Fitting a nanobody to a helical patch on a DUF4286 family protein

A protein surface that mixes nonpolar side chains with amides and charges poses an awkward problem: a binder has to cover the greasy parts without stranding polar groups away from water. That was the situation on this largely helical site of a DUF4286 family protein from a Bacteroidota bacterium. All structures and binding effects here were predicted by a model, and none should be taken as an experimental result.

Target sequence: MRIYAVRVELEAEIAEAWQRWMVHTHIPEVLQTGYFRGHRFGEVVEPPPPAGYRTFLVLYEAASAESLQAYLEKEAPRLRAAYPPEFQGRFRAERWVWEMR

Starting nanobody: QVQLVESGGGLVQAGGSLRLSCAASGYTSSILVYGWYRQAPGKERELVAGINREDDRTYYADSVKGRFTISRDNAKNTVYLQMNSLKPEDTAVYYCAAVALLGRLKLYWGQGTQVTVSS

Folding the sequences together gives this model.
């Protein structure tokens, strides 16, 4: 099983609005693509974020390597482009794909 | 949990129209997004259109933009897909789906309804 992991470091002052948007809009729209069977979402406690920032991790469980590749090619660009303007320039994201052992 | 029942599928000639309906029941106030998907024989299931339950955000696949319209009636817990200017390549089983927050986010599927567009 492939895990698509997204780590988001964002300015602390937008963190509550961003979390609300993630839970009520973004994650539902990602799941709606049908390429994932599950997800986990949480705030990173350790290591602590830089001062003035908060860090979150989203894990998406892809059904297969083919499903994840299709998501990254067909859907991810539009979902990344749909980020609200009020968050632009105030966060950064890192992404991993790993294989569950 | 959340149950979804599609209706309105059938046989139609190219250039024609159909309106699909999806009635939701069970914990419907927890639904955040609705979607219509389709799967043609030998093809992967694809998201055709989506709509958020609480605002006017919609999504359309490029292949259906300008021809299909998704809408909802929250009082009836129903989502619709108006399909105009139908083409033979629109032939597929159409599925209703919803993402709902019931402690955690989950994706729920209907059983599907067949749409066949003849030349």
């Amino acid at each position: 099983m492939r895990i698509y992991a997204v780590r988001v470091e964002l300015e602390a002052e937008i963190a509550e609005a961003w979390q609300r948007w993630m839970v009520h809009t973004h994650i539902p729209e990602v799941l709606q693509t049908g390429y994932f069977r599950g997800h986990r979402f949480g705030e990173v406690v350790e290591p602590p974020p830089p001062a003035g920032y908060r860090t979150f991790l989203v894990l998406y469980e892809a059904a297969s390597a083919e499903s994840l590749q299709a998501y990254l090619e067909k859907e991810a660009p539009r979902l990344r482009a749909a980020y609200p303007p009020e968050f632009q320039g105030r966060f950064r994201a890192e992404r991993w794909v790993w294989e569950m052992r | 949990q959340v149950q979804l029942v599609e209706s309105g599928g059938g046989l139609v000639q190219a250039g024609g129209s159909l309106r699909l309906s999806c009635a939701a029941s069970g914990y419907t106030s927890s639904i955040l997004v609705y979607g219509w998907y389709r799967q043609a024989p030998g093809k992967e299931r694809e998201l055709v259109a989506g709509i958020n339950r609480e605002d006017d955000r919609t999504y359309y696949a490029d292949s259906v933009k300008g021809r299909f319209t998704i809408s909802r009636d929250n009082a009836k817990n129903t989502v619709y897909l108006q399909m105009n200017s139908l083409k033979p390549e629109d032939t597929a089983v159409y599925y209703c789906a919803a993402v709902a927050l019931l402690g955690r986010l989950k994706l729920y599927w209907g059983q599907g309804t067949q749409v066949t567009v003849s030349s």

Numbering runs sequentially along each chain and follows no antibody scheme. At the start, the nanobody's CDR1 and CDR3 loops lay against the target helix carrying Pro28 and Gln32, framework residues Tyr37 and Leu47 met that same glutamine, and CDR2 reached target Glu29 and Arg78. Each step made replacements in the nanobody and was compared with the current lead, initially the starting sequence.

Step 1 changed valine 33 to methionine in CDR1 and arginine 57 to glutamate in CDR2, and was predicted to destabilize the complex greatly. Val33 had rested on target Pro28 and Gln32, while Arg57 had formed a salt bridge with target Glu29. The variant had no reliable pose, but putting one carboxylate opposite another was a plausible cause.

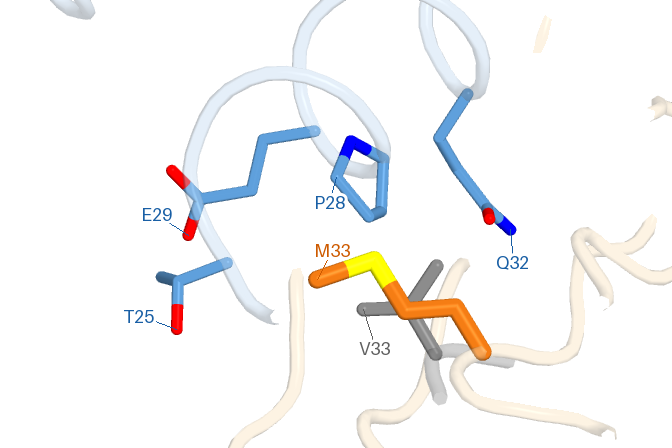
Valine 33 to methionine near target Thr25, Pro28, Glu29 and Gln32, with the old side chain gray, the new one orange and target residues blue. Only one of the repeated predictions is pictured each time, with dashes for its possible hydrogen bonds; the text goes by what most predictions agree on, which may be fewer bonds.

In step 2, valine 33 to isoleucine and leucine 107 to isoleucine were predicted to stabilize the complex. Ile33 stayed against target Gln32, though it left Pro28. In CDR3, Ile107 packed on target Leu31, which Leu107 had only grazed. Either could have improved the nonpolar fit, and both were carried forward in the current lead.

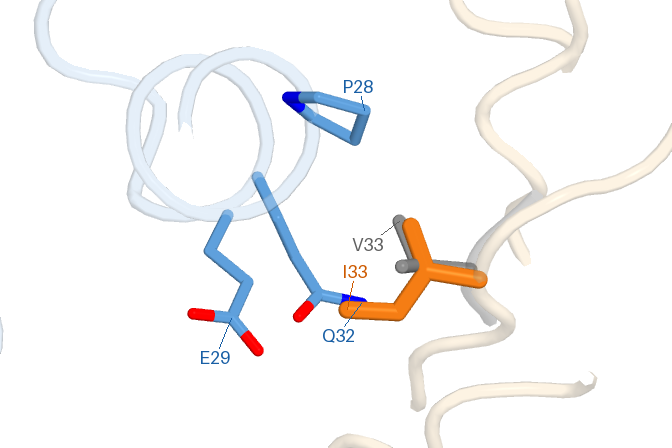
Valine 33 to isoleucine beside target Pro28, Glu29 and Gln32.

Step 3 tried leucine 32 to valine with isoleucine 33 to leucine, and the prediction was a less stable complex. The shorter Val32 traded target His24 for Pro28, while Leu33 spread from target Gln32 onto Pro28 and Glu29. That broader contact may not have made up for losing the histidine.

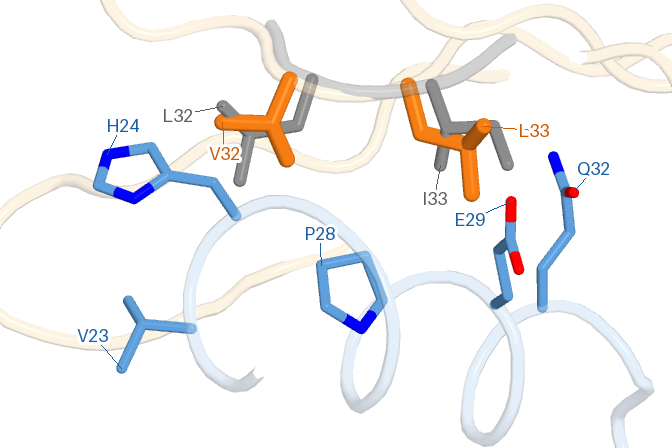
Leucine 32 to valine and isoleucine 33 to leucine near target His24, Pro28, Glu29 and Gln32.

Step 4 combined isoleucine 33 to valine, aspartate 55 to serine and isoleucine 107 to leucine, which was predicted to destabilize the complex. Val33 regained target Pro28, but Leu107 only brushed target Leu31 and Gly34. Position 55 in CDR2 had no lasting contact either way. Nanobody Arg57 and Val99 picked up packing on target Thr25 and Leu31, respectively, yet undoing step 2 seemed to cost more.

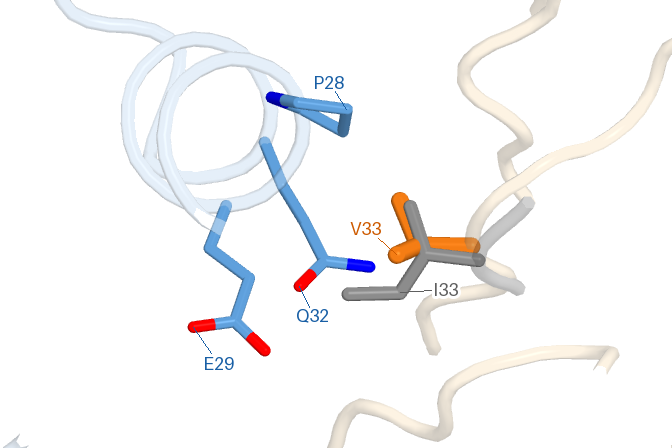
Isoleucine 33 to valine beside target Pro28, Glu29 and Gln32.

Step 5 changed valine 99 to isoleucine and leucine 105 to tyrosine, both in CDR3, and was predicted to stabilize the complex. Ile99 lay on target Leu31 and Gln32, where valine had touched Pro28. Tyr105 kept leucine's packing on target Ile27, Pro28, Leu31 and His39 and added a hydrogen bond to the backbone of target Val23. A ring tipped with a hydroxyl plausibly suited this nonpolar patch with a polar edge. Although Ile107 lost its packing on target Leu31, the variant became the current lead.

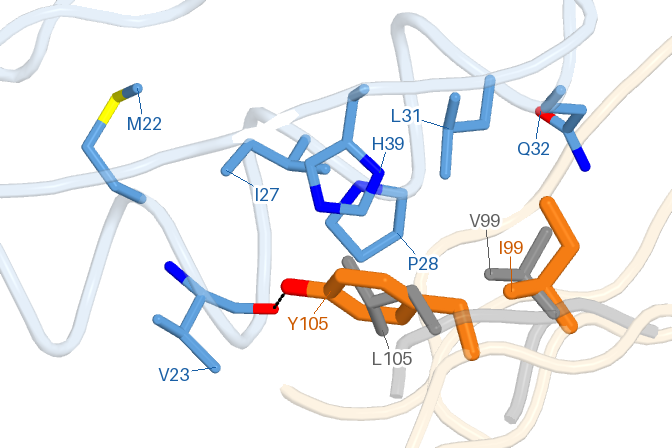
Valine 99 to isoleucine and leucine 105 to tyrosine among target Val23, Ile27, Pro28, Leu31, Gln32 and His39.

With isoleucine 33 to tyrosine and tyrosine 105 to leucine, step 6 was predicted to leave the complex less stable. Ile33, by then touching target Glu29 and Gln32, gave way to a ring that also covered Thr25 and Pro28 and hydrogen bonded to Glu29. However, nanobody Leu32 came off target Pro28, and Leu105 kept its packing but lost the bond to target Val23. Either loss might have outweighed the gains.

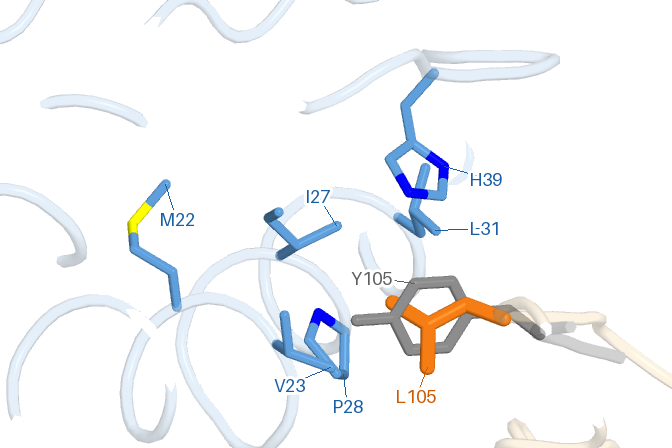
Tyrosine 105 to leucine near target Val23, Ile27, Pro28, Leu31 and His39.

Step 7 paired isoleucine 33 to tyrosine with arginine 57 to histidine, and strong destabilization was predicted. No dependable pose emerged. Since Tyr33 had been accommodated in step 6, suspicion fell on histidine, which is short and mostly neutral, a poor stand-in for arginine opposite target Glu29.

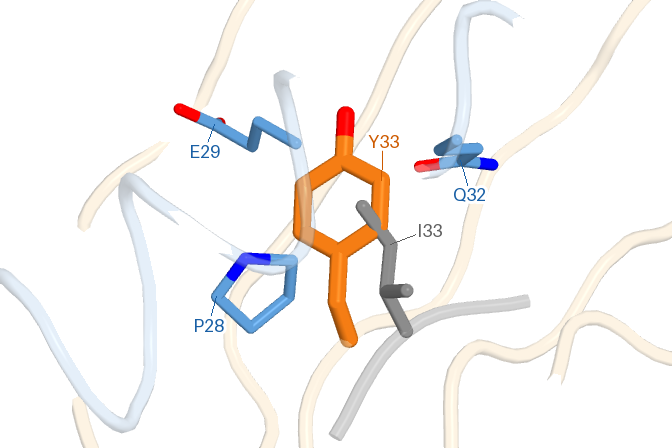
Isoleucine 33 to tyrosine beside target Pro28, Glu29 and Gln32.

In step 8, leucine 32 to arginine, tyrosine 59 to alanine and isoleucine 99 to tyrosine were predicted to destabilize the complex severely. The variant could not be placed with confidence. It put a charge where Leu32 had packed on target His24 and Pro28, removed the CDR2 ring from target Arg78, and added bulk near target Leu31 and Gln32. Any of these could have been responsible.

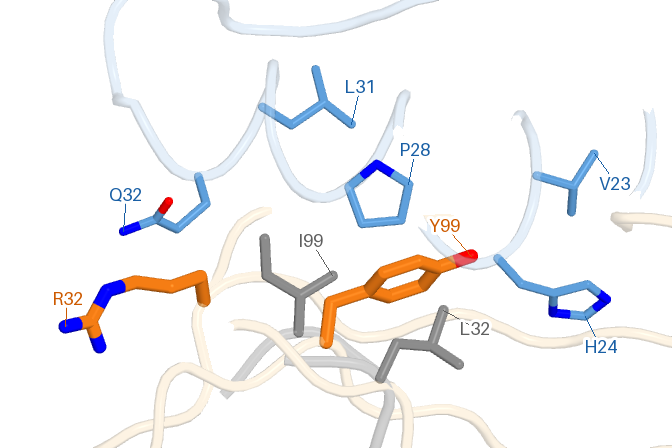
Leucine 32 to arginine and isoleucine 99 to tyrosine near target His24, Pro28, Leu31 and Gln32.

Step 9 changed glycine 50 to serine and asparagine 52 to alanine in CDR2, with a large predicted loss of stability. The pose became uncertain, although Gly50 had only skimmed target Gln32, and Asn52 target His24, Thr25 and Glu29. Such light contacts did not explain the result; loop shape may have mattered.

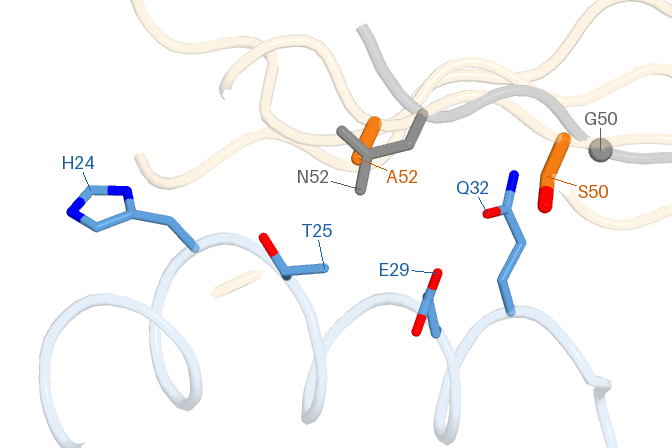
Glycine 50 to serine and asparagine 52 to alanine near target His24, Thr25, Glu29 and Gln32.

Step 10 brought isoleucine 33 to proline, isoleucine 99 to phenylalanine and tyrosine 105 to asparagine, together predicted to destabilize the complex sharply. No trustworthy pose remained. Proline could have distorted CDR1, phenylalanine could have crowded target Leu31 and Gln32, and asparagine offered little to cover the patch around target Ile27.

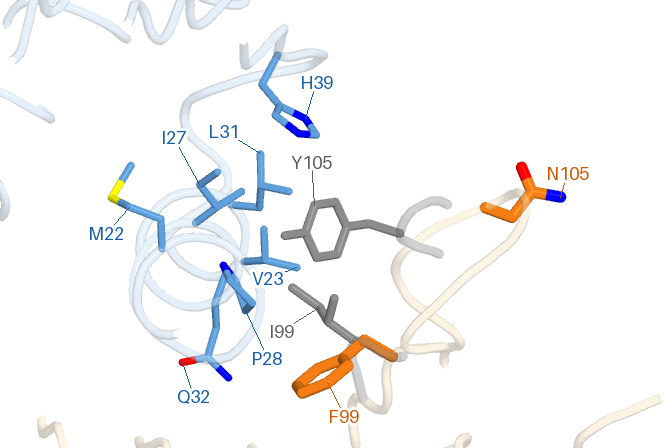
Isoleucine 99 to phenylalanine and tyrosine 105 to asparagine, overlaid on the earlier pose near target Ile27, Pro28, Leu31 and Gln32.

For step 11, tyrosine 34 to arginine and tyrosine 59 to leucine, the model predicted destabilization. Position 34 in CDR1 kept its hydrogen bond to target Gln32, which used the nanobody's backbone. Leu59 still touched target Arg78 and added Glu29 and Leu79. The contacts showed no obvious defect, though a flat ring may lie better against arginine than leucine does.

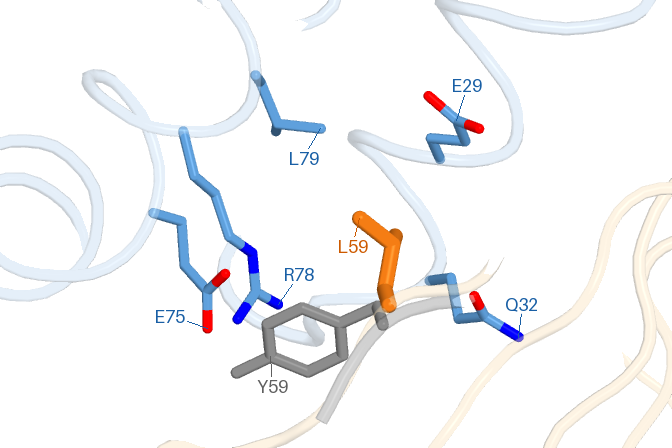
Tyrosine 59 to leucine near target Glu29, Arg78 and Leu79.

Step 12 changed glycine 35 to glutamine, asparagine 52 to tyrosine and leucine 101 to serine, and was predicted to destabilize the complex heavily. The original residues had only light contacts, Gly35 with target Gln32, Asn52 around target Thr25, and Leu101 with target Val23. With no credible pose to inspect, crowding by the two larger side chains remained a guess.

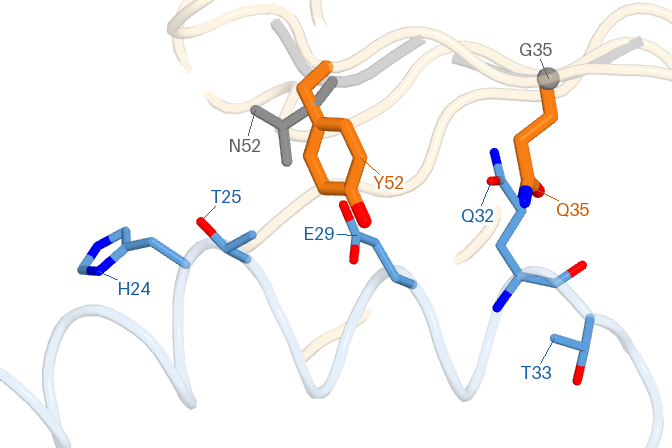
Glycine 35 to glutamine and asparagine 52 to tyrosine, overlaid on the earlier pose near target His24, Thr25, Glu29 and Gln32.

In step 13, glycine 35 to threonine with tyrosine 59 to tryptophan gave a large predicted destabilization. Trp59 kept target Arg78 and reached Glu29. Thr35 pressed on target Gln32, which lost both its hydrogen bond to the nanobody's Tyr34 backbone and its packing with Leu47. This suggested that a side chain at position 35 intruded on space the glutamine needed, though tryptophan could have contributed.

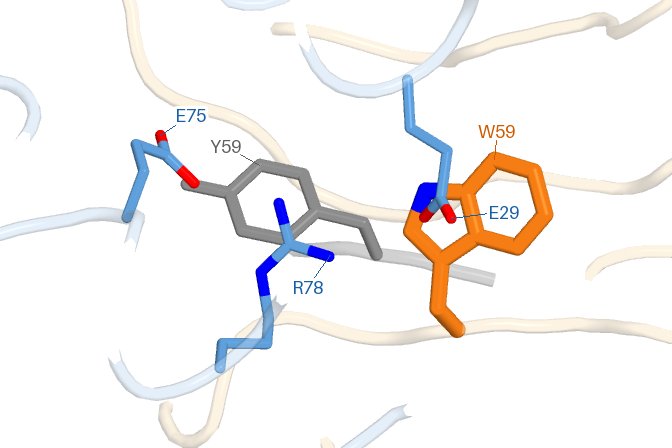
Tyrosine 59 to tryptophan beside target Glu29, Glu75 and Arg78.

Step 14, leucine 32 to valine plus arginine 57 to glycine, was predicted to destabilize the complex. Val32 held target Pro28 but missed His24, as in step 3, and glycine gave up the salt bridge to target Glu29. A new hydrogen bond from nanobody Asn52 to the backbone of target His24 apparently did not compensate.

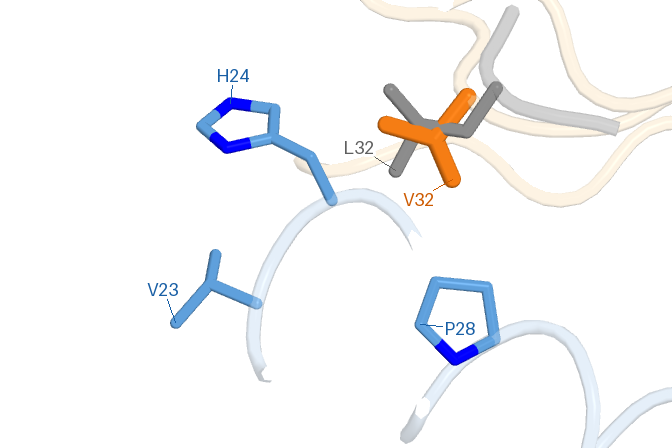
Leucine 32 to valine near target Val23, His24 and Pro28.

Step 15 changed leucine 32 to glutamine, tyrosine 34 to glutamate and tyrosine 105 to histidine, and the predicted complex was far less stable. Its pose was unresolved. Positions 32 and 105 had both packed on target Pro28, so making them more polar probably hurt, while Glu34 put a charge beside the backbone bond to target Gln32.

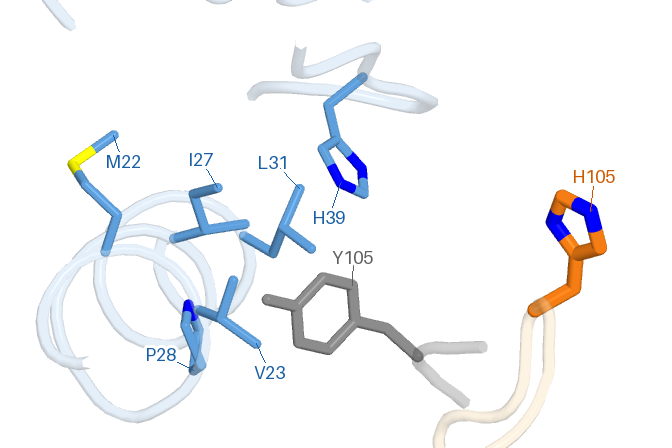
Tyrosine 105 to histidine, overlaid on the earlier pose near target Val23, Ile27, Pro28, Leu31 and His39.

In step 16, aspartate 55 to serine, arginine 104 to glutamate and isoleucine 107 to leucine were predicted to stabilize the complex. None of these positions held a steady target contact before or after, so any effect was presumably indirect. Nanobody Arg57 gained packing on target Thr25 and a hydrogen bond to the backbone of target Ala82, perhaps freed by the removal of the nearby aspartate. Ser55 and Leu107 had also appeared in step 4, so their value may have depended on context. This variant became the current lead.

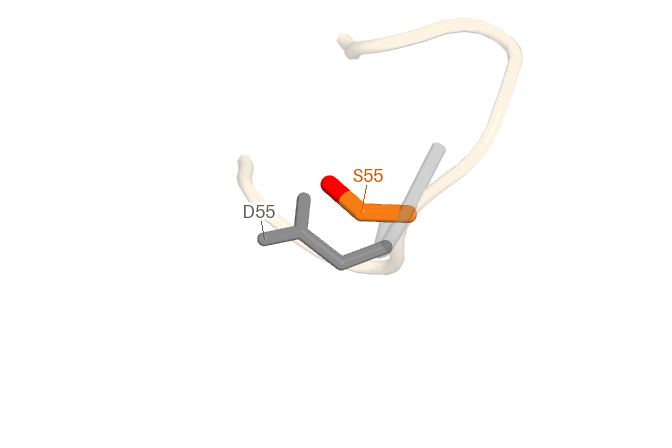
Aspartate 55 to serine, with no target residue close enough to draw.

Step 17 combined glycine 50 to valine, asparagine 52 to alanine and tyrosine 105 to arginine, and was predicted to destabilize the complex greatly. The nanobody adopted a different pose, with Val50 grazing target Pro28 and Gln32 and Ala52 packing on that glutamine. Arg105 left the nonpolar patch for a salt bridge with target Glu29, close to the like charge of target Arg78. The new ion pair seemed a poor trade for tyrosine's contacts.

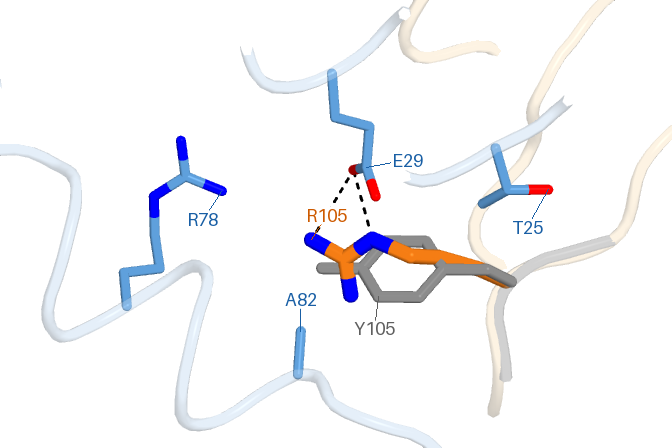
Tyrosine 105 to arginine near target Thr25, Glu29, Arg78 and Ala82, with the old binder laid onto the new pose.

Step 18 changed tyrosine 34 to serine, arginine 57 to lysine and tyrosine 105 to phenylalanine, with strong destabilization predicted. Ser34 kept the backbone bond to target Gln32. Lys57 preserved the salt bridge to target Glu29 but lost Thr25 and Ala82, and Phe105 covered the patch without hydrogen bonding to target Val23. Despite new links from nanobody Asn52 to target His24 and Glu54 to target Arg20, charge and ring shape alone appeared insufficient.

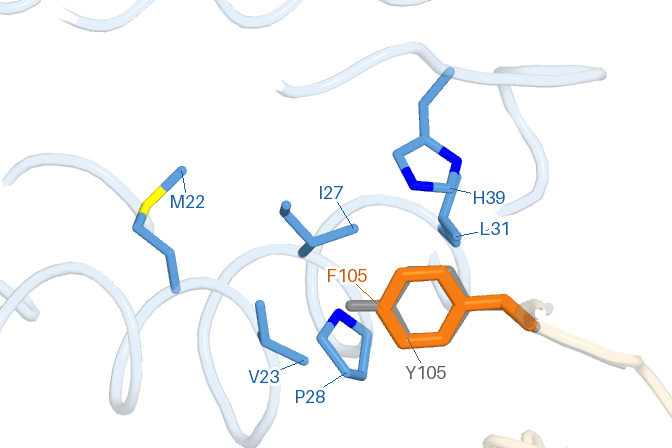
Tyrosine 105 to phenylalanine among target Val23, Ile27, Pro28, Leu31 and His39.

The best design was the one from step 16, predicted to form a far more stable complex than the start, with a confidently modelled interface. It carried Ile33, Ser55, Ile99, Glu104 and Tyr105, with position 107 back at leucine.

Final nanobody: QVQLVESGGGLVQAGGSLRLSCAASGYTSSILIYGWYRQAPGKERELVAGINRESDRTYYADSVKGRFTISRDNAKNTVYLQMNSLKPEDTAVYYCAAIALLGEYKLYWGQGTQVTVSS

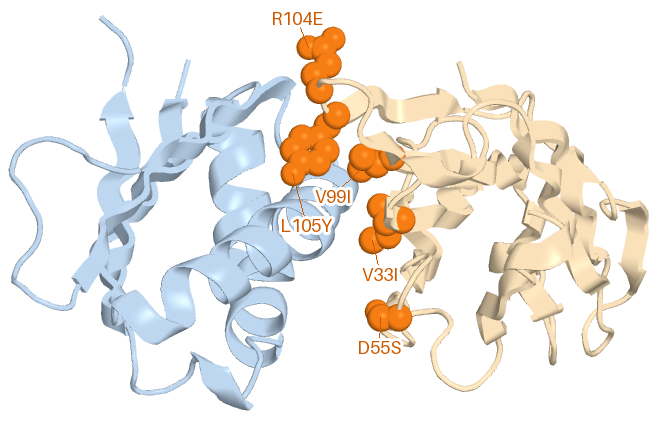
The final complex, with the target pale blue, the binder pale orange and side chains that differ from the start as orange spheres.

No replacement was tested alone, so the lessons came from patterns. The predictions favored nonpolar cover for the target helix: leucine at nanobody position 32 against His24 and Pro28, and isoleucines at 33 and 99 around Gln32. They favored tyrosine at 105, covering target Ile27, Pro28, Leu31 and His39 while bonding to the Val23 backbone, arginine at 57 opposite target Glu29, and tyrosine at 59 against target Arg78. Target Gln32 was best held by the backbone of nanobody Tyr34, together with Tyr37 and Leu47.

The changes to avoid, by these predictions, were side chains in place of the nanobody's Gly35 or Gly50, aromatic rings at 99, polar residues at 32, and replacements of Tyr34, Asn52, Arg57, Tyr59 or Tyr105. Extra contacts generally failed to pay when an established hydrogen bond or salt bridge was lost.